# Mutating a minibinder against a sigma-70 factor

The target was the DNA-directed RNA polymerase sigma-70 factor from Actinomycetes, possibly a single domain of it.

Target sequence: MASDRRSTGPAGDAAFEECYAAHFHSLTLQLNAYVGNLAEAQDMVQEAFCRALARWDSIAVYADPPAWVRRVAWNLATSGWRRRRTALNFLLRQREEHVAEPNPDRVALTRALATLPATQRRACVLFYIAQLTISEIAEQEGVAEGTVKSWLHRGRTTLAAQLAEARKEPENV

Starting binder sequence: MTEEEIIEELKKQIAEIANKIRKEFPSQEGFVIRAKFLAKSDSIKTLESLLEILEKRYEELKKAQ

Backbone model:
Amino acid sequence: MASDRRSTGPAGDAAFEECYAAHFHSLTLQLNAYVGNLAEAQDMVQEAFCRALARWDSIAVYADPPAWVRRVAWNLATSGWRRRRTALNFLLRQREEHVAEPNPDRVALTRALATLPATQRRACVLFYIAQLTISEIAEQEGVAEGTVKSWLHRGRTTLAAQLAEARKEPENV
Amino acid sequence: MTEEEIIEELKKQIAEIANKIRKEFPSQEGFVIRAKFLAKSDSIKTLESLLEILEKRYEELKKAQ
């Protein structure tokens, strides 16, 4: 009897659910640090996982499926992808979006990151928050490692200056 | 329509097309299982994206027949 290879077994389906559960929040934080808008970051990560769903049988043979999802999510963020207008978007505009009370350190970091040029901001988020190596960042960005090193050097210098300024702000009473 | 009514309608449409795919294209069982996992979401944006992906997959499968 020939073995049946037409369907993904239960292990493949569990791998998708495990990938989603393990990485959704981390990717959202990465993209939020880059775009400065949590709702948009969530939308981009949601879309990346929906695209992964469509291609999972192919992706499951990759050495690192979470890296595939990260690359898609980051491409959405850098391309200026926007959520579609729907009946929900109409309803949400009737209610103001309210951001959860922010952690002061995250607010300061997000504000500092927003001052960086886009390439430096991406490199810094990928290196410091996503914890990619310089080689991994270079591969994802399609540039030489020396270019990534230059982006990180310039970005780190600016971030350090911006975060020092944030520490000088007085505590609110 | 309320947010809850929109969620319910999206989940209904997702279930309908997922079941059509499963019935007409048994080789797609893994895709259907993963789609049903995402359909447990209460995120309308996730449900809308999922529905679009299911519709596109169904049309592609029909054209490949």

All structures and changes in binding described here were predicted by computation, and none was measured.

## Step 1: Alanine in place of Leu50

With alanine in place of Leu50, the binder was predicted to bind more weakly, so the starting sequence remained the working design. This helix 3 leucine had only grazed the target's Cys50 and Leu53, yet without it no reliable complex emerged. It may have supported the binder's own fold.

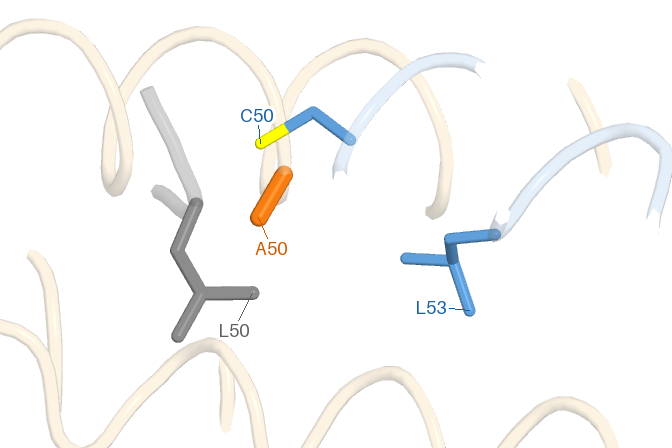
Alanine (orange) in place of Leu50 (gray), with target residues Cys50 and Leu53 in blue. These views use one predicted model apiece and draw its polar contacts as dashes; the discussion ignores those that don't recur across predictions.

## Step 2: Arginine in place of Phe37

Predicted affinity decreased with arginine in place of Phe37, and the mutation was dropped. From helix 2, the phenylalanine had rested against the target's Phe16, Glu17 and Tyr20, whereas the variant could not be placed with confidence. A flexible, charged side chain probably suited this largely aromatic patch poorly.

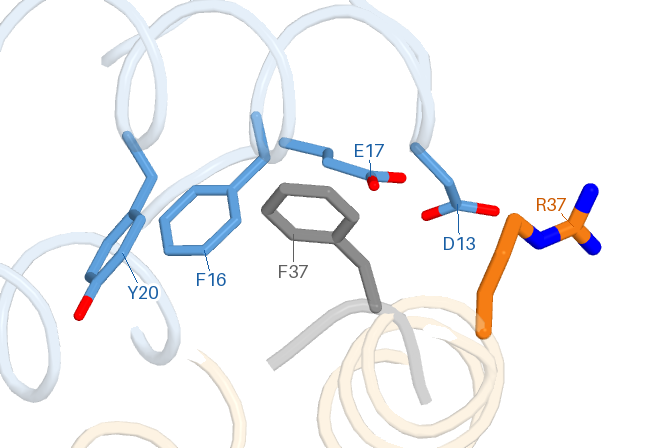
Arginine in place of Phe37, with target residues Asp13, Phe16, Glu17 and Tyr20.

## Step 3: Arginine in place of Leu50

Arginine in place of Leu50 came out behind in the prediction and was discarded. The leucine's light contact with target Cys50 and Leu53 gave way to an uncertain pose. Since both a small residue and a long, charged one had lost here, the position seemed to need hydrophobic bulk.

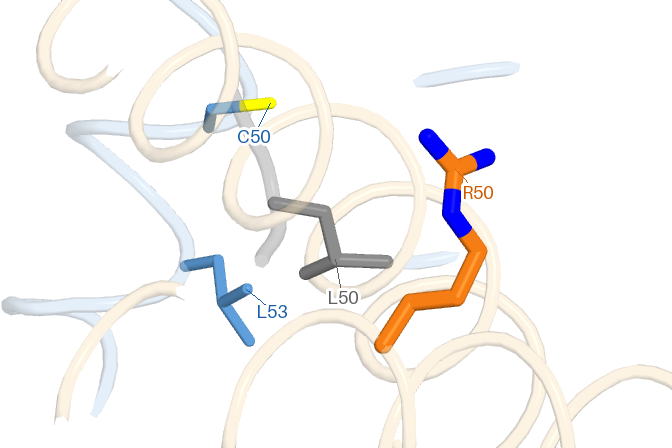
Arginine in place of Leu50, overlaid on the earlier design's pose, with target Cys50 and Leu53.

## Step 4: Tyrosine in place of Phe31

Tyrosine in place of Phe31, on helix 2, left predicted affinity about the same, and phenylalanine stayed. The new ring kept the contact with target Leu53 and also reached Ala54.

The pose shifted as well. The binder's Arg34 traded packing on target Leu53 for a hydrogen bond to its backbone, while binder Glu48 and Ser49 met target Asn89 and Arg83, respectively. The binder's Arg57 lost its hydrogen bond to the backbone of target Ala54. Gains and losses may have cancelled.

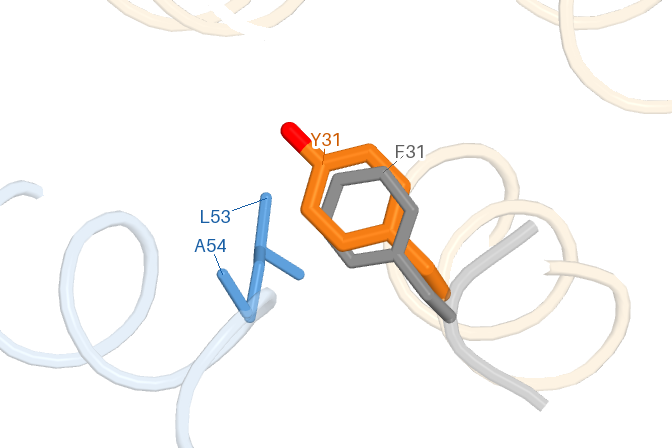
Tyrosine in place of Phe31, with target Leu53 and Ala54.

## Step 5: Asparagine in place of Arg34

The binder with asparagine in place of Arg34 was predicted to bind far more tightly and became the working design. The helix 2 arginine had formed salt bridges with the target's Asp13 and Asp57 and leaned on Phe16, Leu53 and Trp56. Asparagine retained only the Phe16 contact.

The contacts alone did not explain the gain. One possibility is that immobilizing a long, charged side chain and stripping away its water beside hydrophobic residues cost more than the salt bridges repaid.

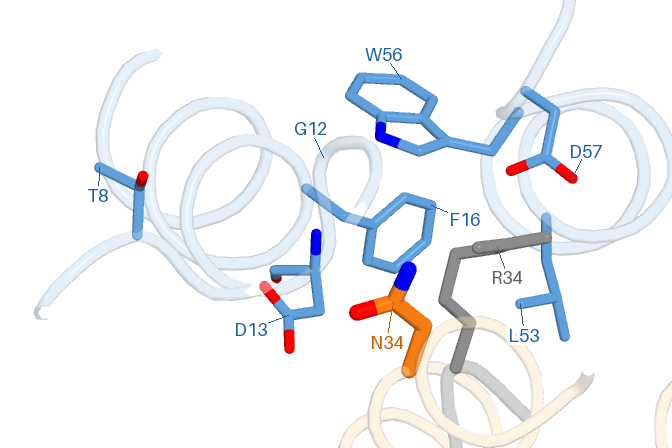
Asparagine in place of Arg34, with target residues including Asp13, Phe16, Leu53, Trp56 and Asp57.

## Step 6: Arginine in place of Ser49

Predicted affinity decreased sharply with arginine in place of Ser49, so serine was retained. On helix 3, it had hydrogen-bonded to target Glu47 and touched Cys50. The variant adopted a different pose, with arginine against target Leu53 and salt-bridged to Asp13 and Asp57. These charge pairs apparently did not compensate for leaving the earlier arrangement.

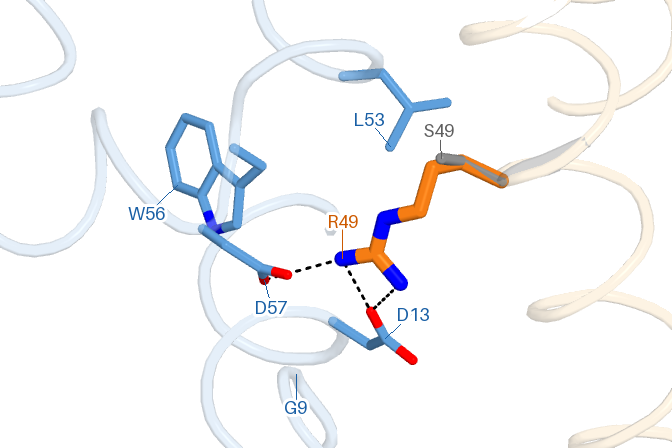
Arginine in place of Ser49, with the old binder overlaid on the new pose, near target Asp13, Leu53, Trp56 and Asp57.

## Step 7: Phenylalanine in place of Ala35

Phenylalanine in place of Ala35 came out far behind in the prediction and was set aside. The helix 2 alanine had just brushed target Leu53, and the variant had no dependable placement. There was probably too little room for a ring: a light contact need not mean an empty pocket.

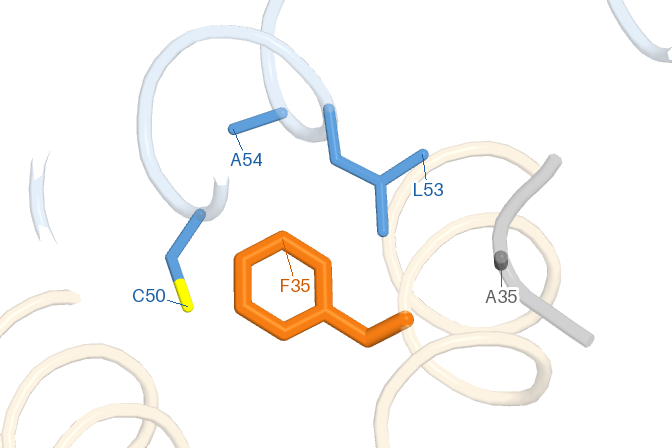
Phenylalanine in place of Ala35, with target Cys50, Leu53 and Ala54.

## Step 8: Alanine in place of Phe31

With alanine in place of Phe31, the binder was predicted to bind far more weakly, and the working design stood. Removing the ring that lay on target Leu53 left the pose in doubt. Alongside the tolerance for tyrosine, this suggested that a methyl group could not cover the leucine as an aromatic ring did.

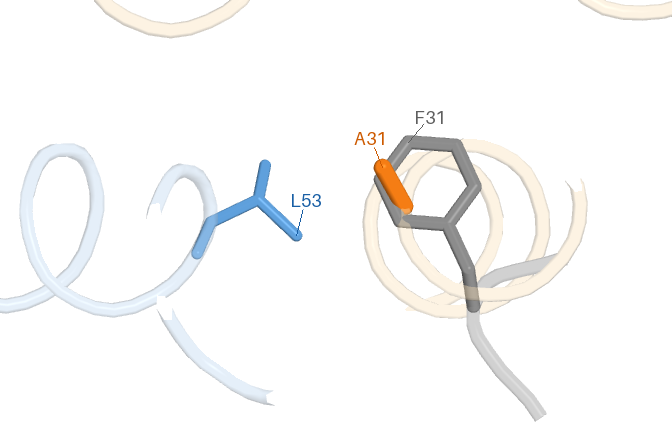
Alanine in place of Phe31, with target Leu53.

## Step 9: Glycine in place of Ile53

Glycine in place of Ile53 brought a large decrease in predicted affinity and was not kept. The isoleucine had covered the target's Cys50 and Ala54, and no convincing complex was modelled without it. Glycine offers no side chain for packing and may also have loosened helix 3.

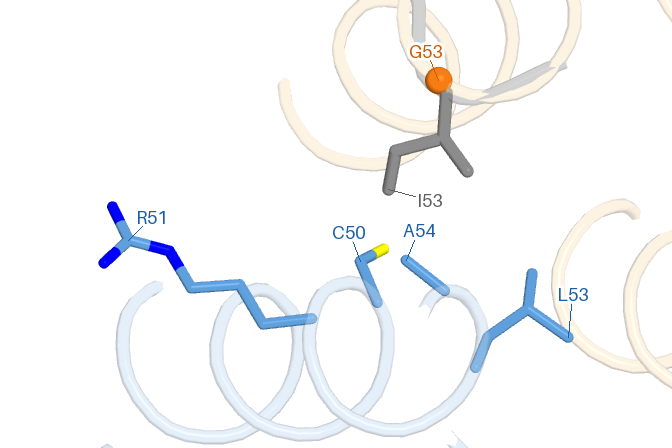
Glycine in place of Ile53, overlaid on the earlier design's pose, with target Cys50, Arg51, Leu53 and Ala54.

## Step 10: Lysine in place of Ile33

Predicted affinity increased with lysine in place of Ile33, which joined Asn34 in the working design. The helix 2 isoleucine had sat against target Asp13, while lysine only skimmed Glu17. A positive charge plausibly suited this acidic edge better than a hydrophobic group, although no salt bridge appeared.

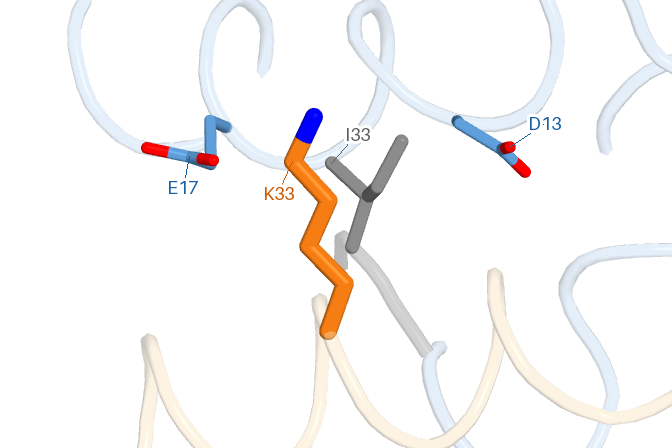
Lysine in place of Ile33, with target Asp13 and Glu17.

## Step 11: Arginine in place of Asn34

Restoring arginine in place of Asn34 put the design far behind in the prediction, so asparagine stayed. Beyond the contact with target Phe16, arginine recovered its salt bridges to Asp13 and Asp57 and its packing against Leu53 and Trp56. Elsewhere, binder Ala35 settled onto target Leu53, and binder Ser49 lost contact with target Cys50.

The preference seen in step 5 therefore held with the binder's Lys33 present. A richer set of contacts again went with weaker predicted binding.

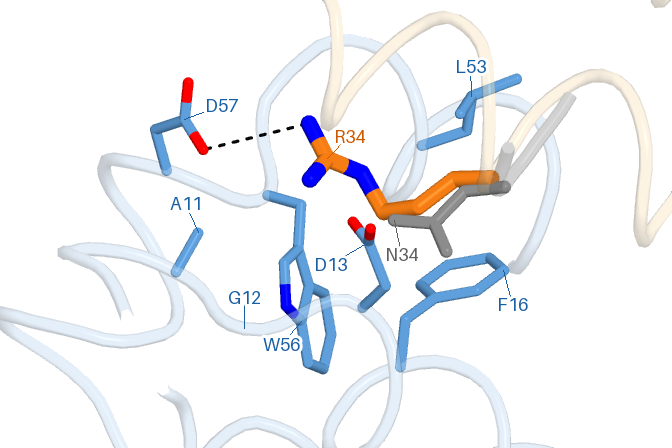
Arginine in place of Asn34, with target residues including Asp13, Phe16, Leu53, Trp56 and Asp57.

## Step 12: Valine in place of Ile44

Valine in place of Ile44 came out roughly level in the prediction and was not adopted. The helix 3 isoleucine had made no lasting contact, and valine scarcely reached target Leu92. A conservative swap at the margin presumably altered little.

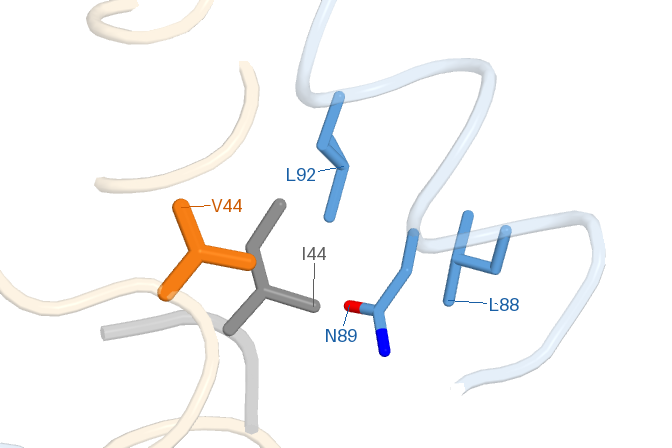
Valine in place of Ile44, with target Leu88, Asn89 and Leu92.

## Step 13: Arginine in place of Glu3

With arginine in place of Glu3, the binder was predicted to bind more tightly, and the mutation was carried forward. The helix 1 glutamate had no consistent partner on the target, and arginine made only glancing contact with target Arg95, a like charge. That did not account for the gain, which might have come from a change in overall charge or within the binder itself.

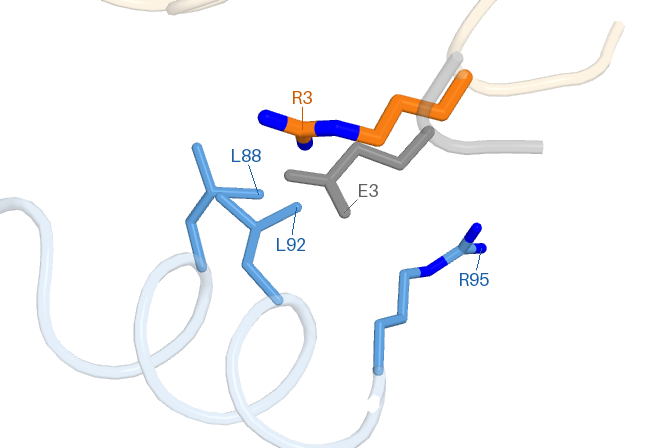
Arginine in place of Glu3, with target Leu88, Leu92 and Arg95.

## Step 14: Proline in place of Phe31

Predicted affinity decreased steeply with proline in place of Phe31, and the mutation was rejected. The aromatic contact with target Leu53 was gone, and the binder's position became uncertain. Proline may have distorted helix 2, though the alanine result suggested that losing the aromatic ring was enough.

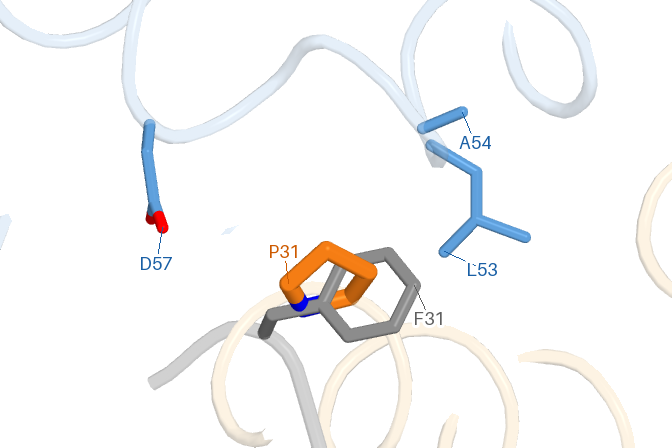
Proline in place of Phe31, with target Leu53, Ala54 and Asp57.

## Step 15: Arginine in place of Ser49

In a working design now carrying Lys33 and Arg3, arginine in place of Ser49 left predicted affinity essentially unchanged, and serine remained. Arginine kept the contact with target Cys50 and replaced the hydrogen bond to Glu47 with a salt bridge. It also lay against target Arg83 and near Arg51, where repulsion may have offset that attraction.

The contrast with step 6 suggested that this mutation's effect depended on the surrounding sequence and the pose, though neither attempt improved on serine.

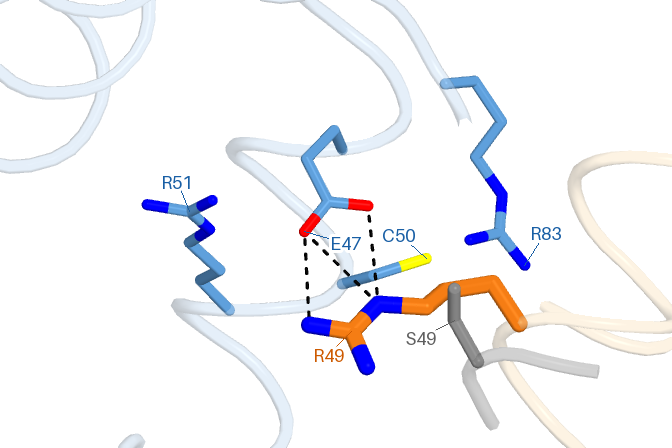
Arginine in place of Ser49, with target Glu47, Cys50, Arg51 and Arg83.

## Step 16: Valine in place of Ile53

The binder with valine in place of Ile53 was predicted to bind about as tightly as before, so isoleucine was kept. Valine preserved the packing against target Cys50 and Ala54 and added Leu53. Unlike glycine, it apparently offered enough hydrophobic surface for this patch.

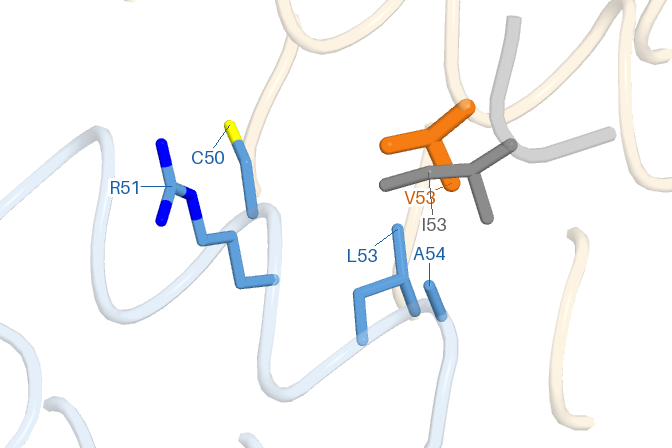
Valine in place of Ile53, with target Cys50, Arg51, Leu53 and Ala54.

## The resulting design

The best design carried arginine in place of Glu3, lysine in place of Ile33 and asparagine in place of Arg34. It was predicted to bind far more tightly than the starting binder, with a confidently modelled interface.

Final sequence: MTREEIIEELKKQIAEIANKIRKEFPSQEGFVKNAKFLAKSDSIKTLESLLEILEKRYEELKKAQ

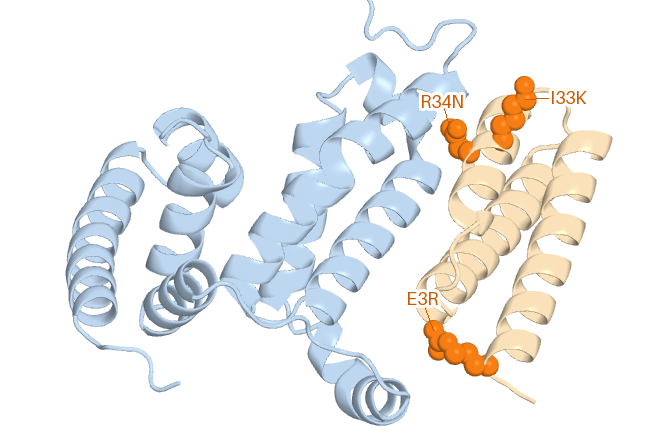
The whole final complex, with the target pale blue, the binder pale orange and the side chains that differ from the start as orange spheres.

## What this target wants from a binder

The predictions favored a hydrophobic face on binder helices 2 and 3. It called for an aromatic ring at position 31 against target Leu53, phenylalanine at 37 against target Phe16 and Tyr20, and isoleucine or valine at 53 over target Cys50 and Ala54. Beside these, the binder's Leu50 and small Ala35 were best left alone, and its Ser49 sufficed to hydrogen-bond with target Glu47.

In the final model, binder Leu38 also packed against target Phe16, Tyr20, Cys50 and Leu53. Binder Lys45 formed a salt bridge with target Asp43, and binder Arg57 hydrogen-bonded to the backbone of target Ala54. These positions were never mutated, so their requirements remained untested.

The largest predicted gain came from compact, neutral asparagine at binder position 34, beside target Asp13 and Phe16. Lysine at 33, near the target's acidic edge, was also favored, as was arginine at 3 for less clear reasons. Within the binder, the predictions argued against stripping away the hydrophobic side chains at 31, 37, 50 and 53, crowding position 35, or keeping arginine at 34 for the sake of its salt bridges.